Designing a nanobody against an Actinomycetes Hsp90 activator homologue

The target is the Activator of Hsp90 ATPase homologue 1/2-like C-terminal domain-containing protein from Actinomycetes: MDLRCEPPRLLKVSWLYGEDPGFSEVEVRLSSQDGGTLLELRHTAEVPPEMWSGYGPGAVGVGWDLAFLGLGLHLSGAPQIDENTFHRTDEGRRFITAACRAWGRAHEAAGGPPDQVAATVANTITFYAPEGEPV

The starting binder is a nanobody (VHH): QVQLVESGGALVQPGGSLRLSCAASGFISGILLLRWYRQAPGKEREWVAGMSVVGGTTSYEDSVKGRFTISRDDARNTVYLQMNSLKPEDTAVYYCNVYRWNSYWGQGTQVTVSS

A model of the two together, with the target as the first chain:
Amino acid sequence: MDLRCEPPRLLKVSWLYGEDPGFSEVEVRLSSQDGGTLLELRHTAEVPPEMWSGYGPGAVGVGWDLAFLGLGLHLSGAPQIDENTFHRTDEGRRFITAACRAWGRAHEAAGGPPDQVAATVANTITFYAPEGEPV
Amino acid sequence: QVQLVESGGALVQPGGSLRLSCAASGFISGILLLRWYRQAPGKEREWVAGMSVVGGTTSYEDSVKGRFTISRDDARNTVYLQMNSLKPEDTAVYYCNVYRWNSYWGQGTQVTVSS
């Protein structure tokens, strides 16, 4: 659902997960910066308790990081990544691991307890970059 | 292509116990959460318990905490809900749920707590 649109600078939409009830919105804002364009994405949502305790912000956050990697490749005319195999490449594993750790640092900076943060980072790395083929 | 089949629902007296099972087939890679929901007659479906697939971290709705336990057996591709100290207000159809950005649901199994 498109809640607000002010082209070319602002788009705000509902971003609901399947049949689960709750609040989820994505706001995308574009602005000029240093001769280029700054894209800001804010995703605000009610998070299931087991999602937060198990994965922290990284479950959703790494998904957005991968989407932005894809956007960057598209805009530069580069070949797209294969979502099913990227995590098995050295480049993919490095990207995913760095993204997971960055979300852990953001979680800790926002007050997340260090032991909880560390566990959620490990879980998101396992989720996005599993060893071997998922069955 | 995920198929979920719940079983174990029954009529039980207050204070009794039941174990619900949810057998999964046709696996989808990238599953994040395993969950149980319930729906009493005339009410909305409500979350009961959940666990993260990675790390096995569990969470429970306050009214069942200490009485219900979610668990799984990876070898059998099965999720369980152990329900102890059952009360009449636990009467509902219980649904297994698998979450991977979208929810996948089973058909439900009836639990009735009555004397």

The site combines helical parts of the target, including E50, M51, Y55 and F127, with a loop carrying Y17 and the acidic E19 and D20. The binder's CDR1 and CDR2 loops meet around target Y55, while CDR3 reaches target Y17, M51, A59 and V60. Numbering is sequential along each chain and follows no antibody scheme. All structures and binding effects described here are predictions, not measurements.

What does S52Y+V54T, in CDR2, do to the starting design? Predicted affinity decreases sharply. Binder S52 and V54 both rest against target Y55, and V54 also meets target N123, T126 and F127. The variant has no reliable placement. Tyrosine may be too bulky, or threonine too polar, but this step cannot separate them, and both are dropped.

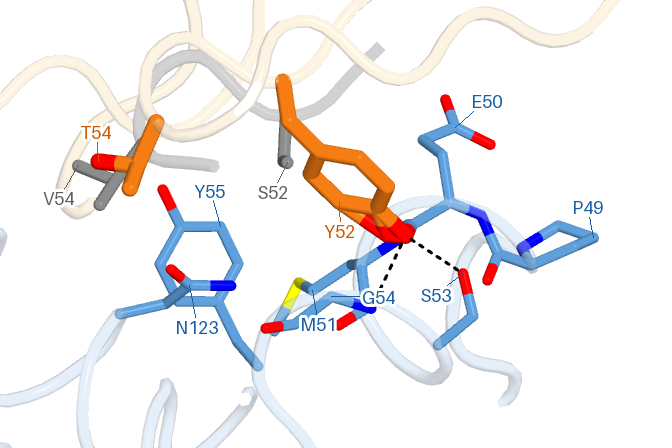
S52Y+V54T near target E50, M51, Y55 and N123, with old side chains in gray, new ones in orange and target residues in blue. In every panel, a dashed line is a polar contact in that particular model; the discussion ignores those that don't recur across predictions.

How does the starting design respond to G50K in CDR2 together with N102D in CDR3? G50K+N102D is expected to reduce affinity greatly. Binder G50 only grazes target E50, and binder N102 has no lasting contact. A lysine near a glutamate might seem attractive, yet no dependable complex emerges. Lack of room for the lysine is one possible cause, though the new aspartate may also contribute.

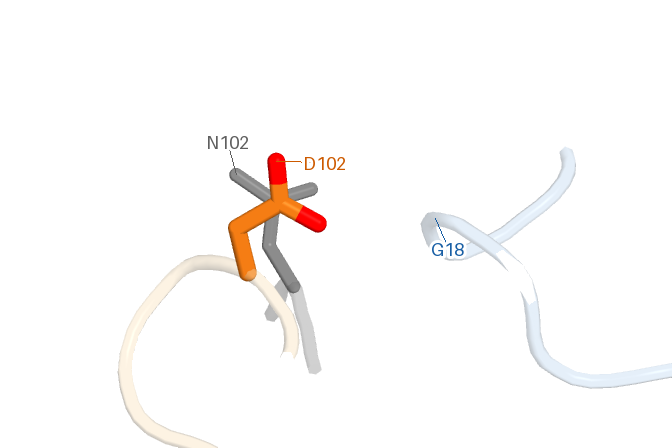
N102D near target G18, overlaid on the earlier pose.

What happens with S52P+V54L in CDR2? Predicted affinity increases, and this becomes the best design so far. Where serine met only target Y55, proline also lies against target E50 and G54. Leucine keeps the contacts of valine and adds a backbone hydrogen bond to target N123. Binder T57 trades packing for hydrogen bonding with target S53, while binder F27 leaves target V135. Proline may steady the loop while the longer leucine fills the surface better, but the gain belongs to the pair.

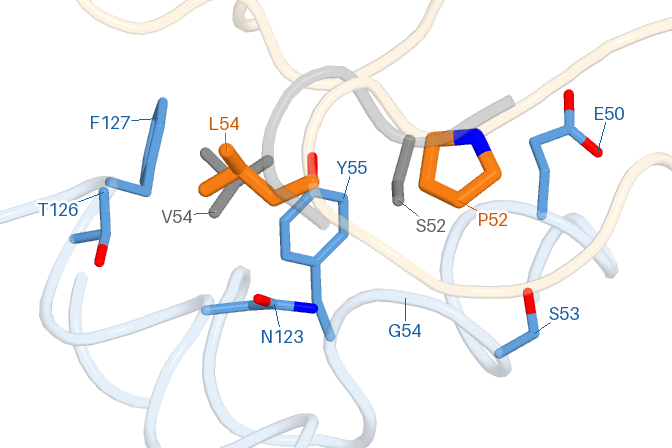
S52P+V54L with target E50, G54, Y55, N123 and F127.

With that pair in place, what does I28T in CDR1 do? It is expected to enhance affinity and is carried forward. Neither isoleucine nor threonine holds a steady contact with the target here, and the only change elsewhere is a lost hydrogen bond from binder T57 to target S53, although their backbone bond remains. The contacts do not explain the gain.

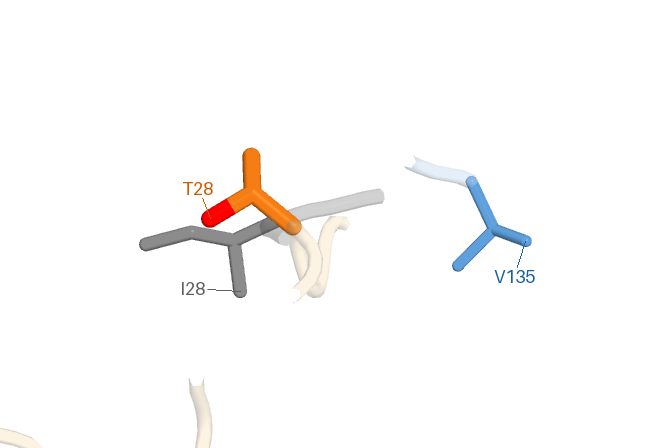
I28T with target V135.

What is the effect of T57N in CDR2? Predicted affinity is essentially unchanged. Asparagine preserves the backbone hydrogen bond to target S53 and also nestles against that residue. Either small polar side chain seems to suit this spot, and the best design so far keeps T57.

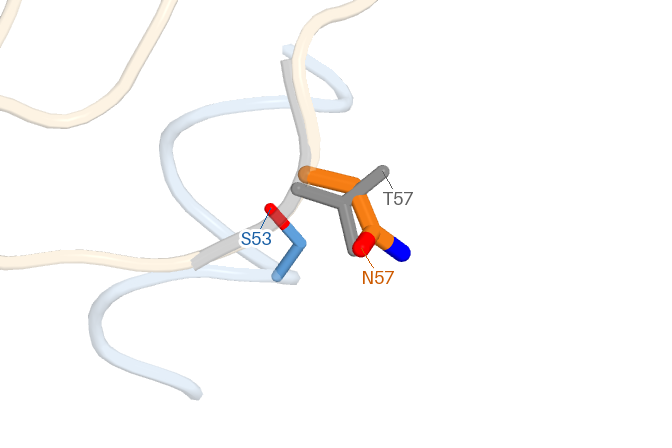
T57N beside target S53.

How does G50Q+P52A in CDR2 fare? There is a large decrease in predicted affinity, and the pair is set aside. It removes the proline ring that sits against target E50, G54 and Y55, and puts a long side chain where glycine just brushed target E50. The binder can no longer be placed with confidence. Lost packing, crowding or both could be responsible.

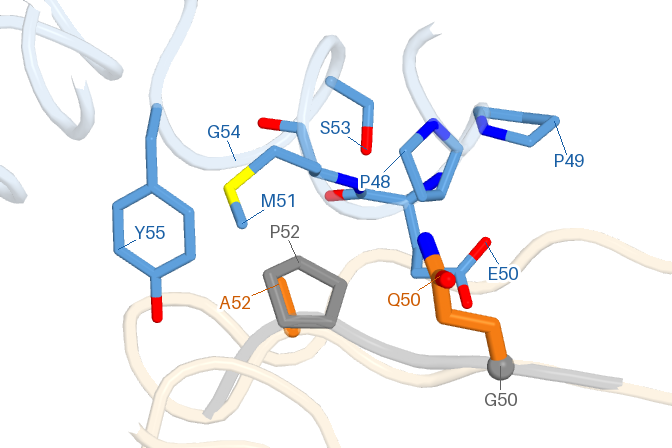
G50Q+P52A near target E50, G54 and Y55, overlaid on the earlier pose.

What follows from S59L, at the end of CDR2? This replacement is expected to reduce affinity, so serine stays. Binder S59 touches target P49, and leucine reaches both P49 and E50. However, binder P52 loses its contact with target E50, and framework W105 loses its hydrogen bond to target E19. The larger, nonpolar side chain may nudge the binder out of position, so that a local gain costs contacts elsewhere.

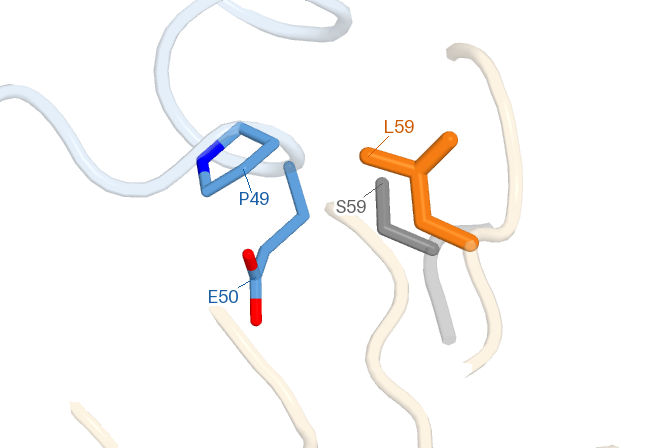
S59L beside target P49 and E50.

What does G50L do on its own? Predicted affinity decreases, and the replacement is not kept. Glycine sat at the edge of target E50, whereas leucine lies against target L16, with the binder in a different pose. This suggests that the original arrangement has no space for leucine.

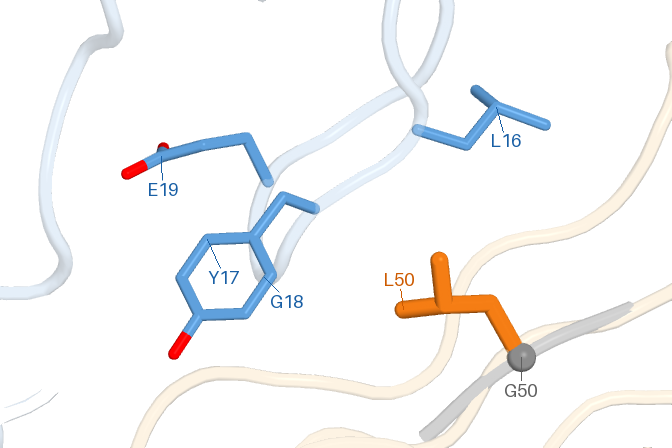
G50L near target L16, Y17, G18 and E19, with the old binder overlaid on the new pose.

And G50A, which adds only a methyl group? It too is expected to reduce affinity. Alanine makes fuller contact with target E50, and the surroundings rearrange. Framework W47 loses a hydrogen bond to that glutamate, while binder S59 gains one and leaves target P49. Target M51 now meets binder W101 instead of Y99. Glycine stays, and its value probably lies in the space it leaves, a reading that also fits the leucine, lysine and glutamine variants.

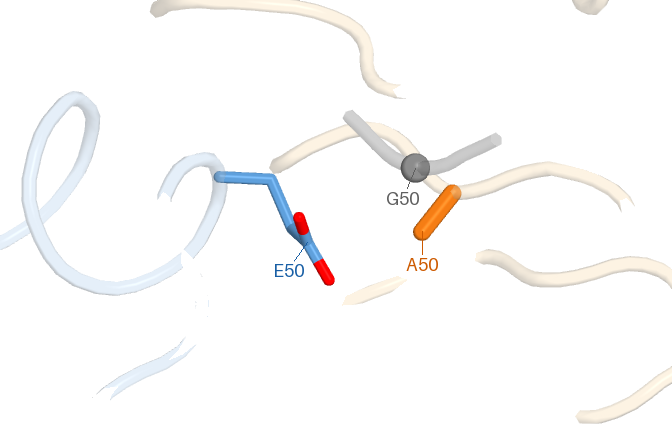
G50A beside target E50.

What comes of S59L+W101V, spanning CDR2 and CDR3? Predicted affinity decreases steeply, and neither replacement is retained. Leucine again touches target P49 and E50, and binder P52 again loses target E50. Binder W101 covered target A59, V60 and F127, but valine gives these up and only skims target Y17. Since S59L alone does less harm, the further loss points to W101V. This nonpolar patch appears to need the reach of a large ring.

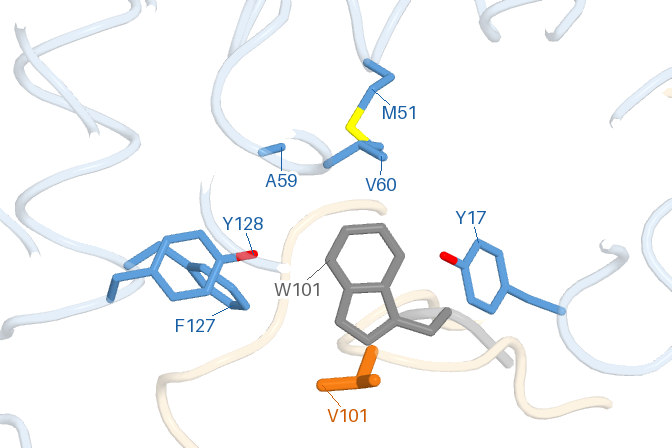
W101V with target Y17, A59, V60 and F127.

How does the design take L32T+R100Y, in CDR1 and CDR3? The pair is expected to reduce affinity severely and is discarded. Binder L32 lies among target M51, Y55 and F127, with a backbone hydrogen bond to Y55, and binder R100 leans on target F127. The variant finds no convincing pose. A short, polar threonine plausibly suits that hydrophobic cluster poorly, though its effect cannot be separated from the tyrosine's.

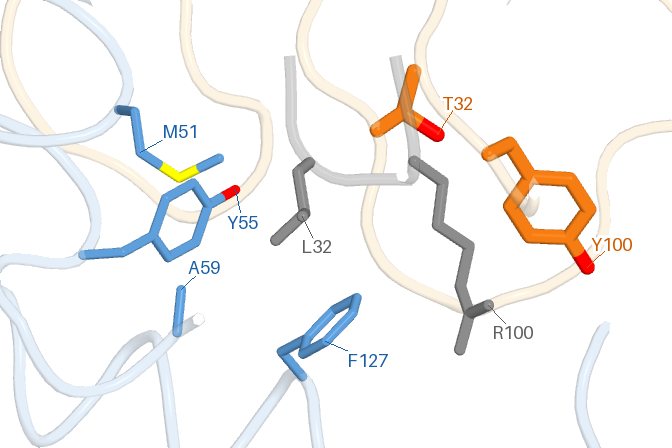
L32T+R100Y near target M51, Y55 and F127, overlaid on the earlier pose.

What about R35D+T57L, in CDR1 and CDR2? Predicted affinity decreases greatly, leaving the best design so far unchanged. Binder R35 forms a salt bridge with target D20 and touches target E50, while binder T57 bonds through the backbone to target S53. The new contacts are uncertain, but an aspartate would probably be repelled by both acidic residues. Leucine beside the polar target S53 may add to the cost.

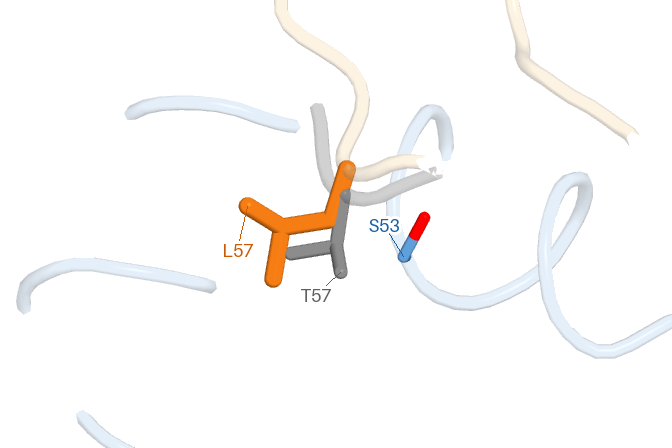
T57L near target S53, overlaid on the earlier pose.

What does G30I+T57N, also in CDR1 and CDR2, bring? Predicted affinity increases, and both replacements join the best design so far. Binder G30 hardly reached target F127, whereas isoleucine rests on target T126, F127 and P130. Asparagine keeps the backbone bond to target S53 and adds packing there, as it did before. Because T57N alone made no clear difference, G30I is the likely source of the gain, probably by covering nonpolar surface that glycine left open.

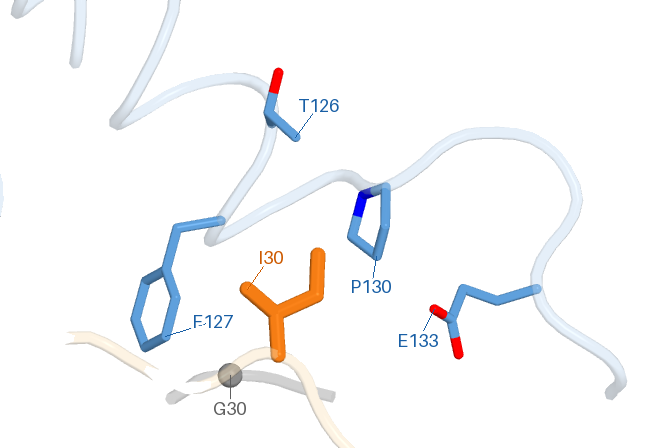
G30I with target T126, F127, P130 and E133.

How does L33P in CDR1 affect this updated design? It is expected to reduce affinity drastically, so leucine remains. Binder L33 sits against target E50 and M51, and with proline no trustworthy pose is found. Proline has a shorter reach, restricts the backbone and lacks an amide hydrogen, so it may both remove packing and distort the chain beside binder L32.

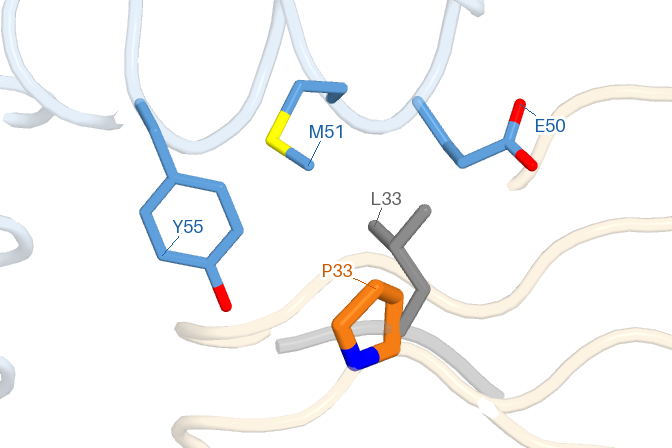
L33P near target E50, M51 and Y55, overlaid on the earlier pose.

What is the result of L54Y+W101F, in CDR2 and CDR3? Predicted affinity decreases by a wide margin, and the pair is dropped. Binder L54 fits against target Y55, N123, T126 and F127, and binder W101 against target A59, V60 and F127. The step thus alters two neighbours of the same target ring, and the binding mode becomes uncertain. Tyrosine may overfill its place, or phenylalanine may underfill its own.

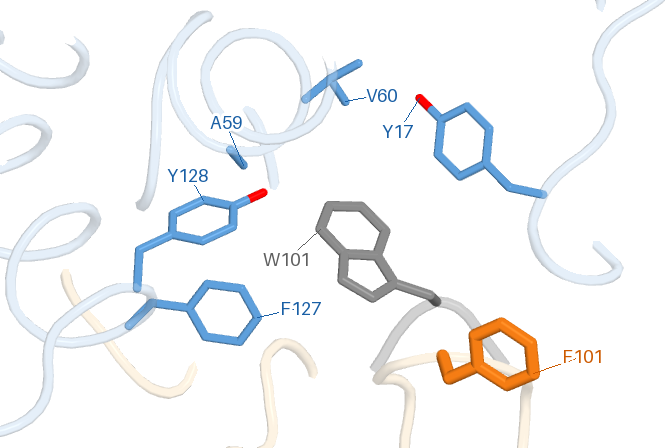
W101F near target A59, V60 and F127, overlaid on the earlier pose.

What does the single replacement L54P do? It is expected to reduce affinity strongly and is not adopted. Besides packing against target Y55, N123, T126 and F127, binder L54 makes a backbone hydrogen bond to target Y55. The proline variant has no well-defined pose. Its ring may disturb the backbone geometry behind that bond while also covering less surface.

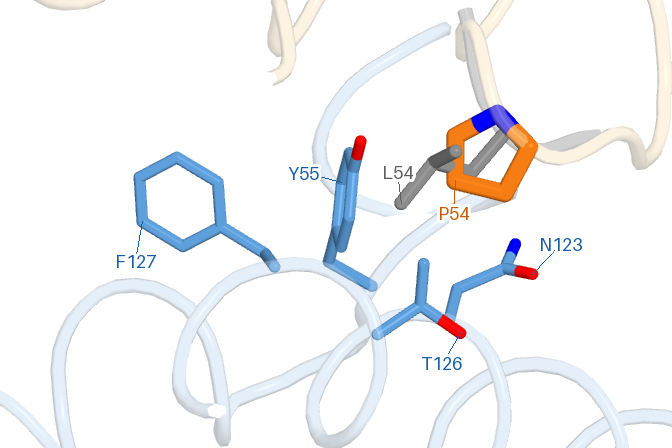
L54P with target Y55, N123, T126 and F127.

How does L33F+V53A, in CDR1 and CDR2, compare? Predicted affinity decreases sharply, and both original residues stay. Binder L33 contacts target E50 and M51, and binder V53 has a backbone hydrogen bond to target Y55. The variant cannot be positioned reliably. Phenylalanine may crowd the target helix, or alanine may support the CDR2 loop less well, even though it could in principle make the same bond.

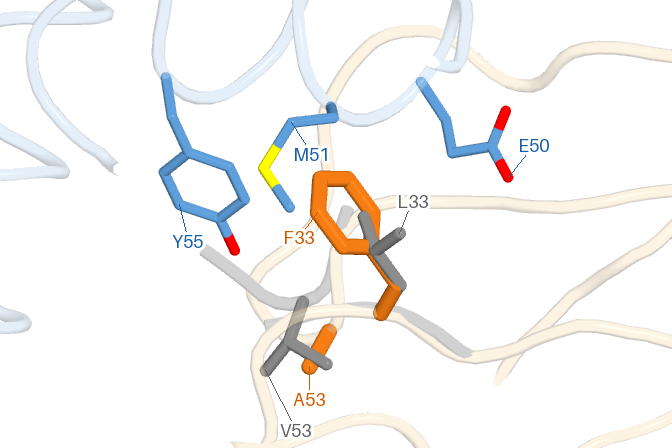
L33F+V53A near target E50, M51 and Y55, overlaid on the earlier pose.

What happens with P52V+Y99I, in CDR2 and CDR3? The pair is expected to reduce affinity greatly and is left out. Binder P52 lies against target E50, G54 and Y55, and binder Y99 against target Y17 and M51. No credible arrangement emerges for the variant. Both new side chains are hydrophobic, but their branched shapes may not substitute for the rings they replace. Which replacement matters more is unresolved.

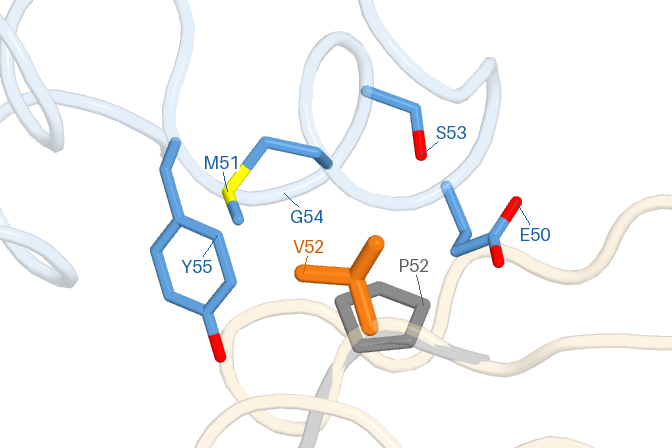
P52V near target E50, G54 and Y55, overlaid on the earlier pose.

The best design overall carries I28T+G30I+S52P+V54L+T57N. Its predicted affinity is far higher than that of the starting design, and its interface is modelled with confidence.

Its sequence is: QVQLVESGGALVQPGGSLRLSCAASGFTSIILLLRWYRQAPGKEREWVAGMPVLGGNTSYEDSVKGRFTISRDDARNTVYLQMNSLKPEDTAVYYCNVYRWNSYWGQGTQVTVSS

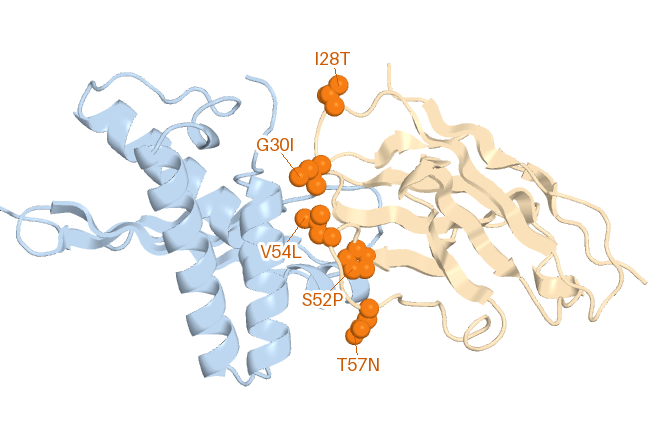
The whole final complex, with the target in pale blue, the binder in pale orange and the side chains that differ from the start as orange spheres.

The predictions favor a binder that covers target Y55 and F127 with closely fitting nonpolar side chains. Binder L32 and L54 touch both rings, binder P52 lies against target G54 and Y55, and binder I30 extends the cover to target T126 and P130. Backbone hydrogen bonds from binder L32, V53 and L54 to target Y55 secure this centre. Beside it, the large ring of binder W101 spans target A59, V60 and F127, while binder L33 and Y99 meet target M51.

Around that centre, the predictions favor polar partners: binder R35 and Y37 for target D20, a hydrogen bond from binder W105 to target E19, asparagine or threonine at binder position 57, and serine at 59. Threonine is preferred at binder position 28, for reasons the contacts do not reveal. Binder position 50 is best left as glycine, since even alanine lowers predicted affinity. Other binder changes to avoid are proline at 33 or 54, leucine at 59 and a small side chain such as valine at 101. Aromatic residues at 33, 52 or 54, threonine at 32 and an acid at 35 also look unfavorable, though that evidence comes only from paired replacements.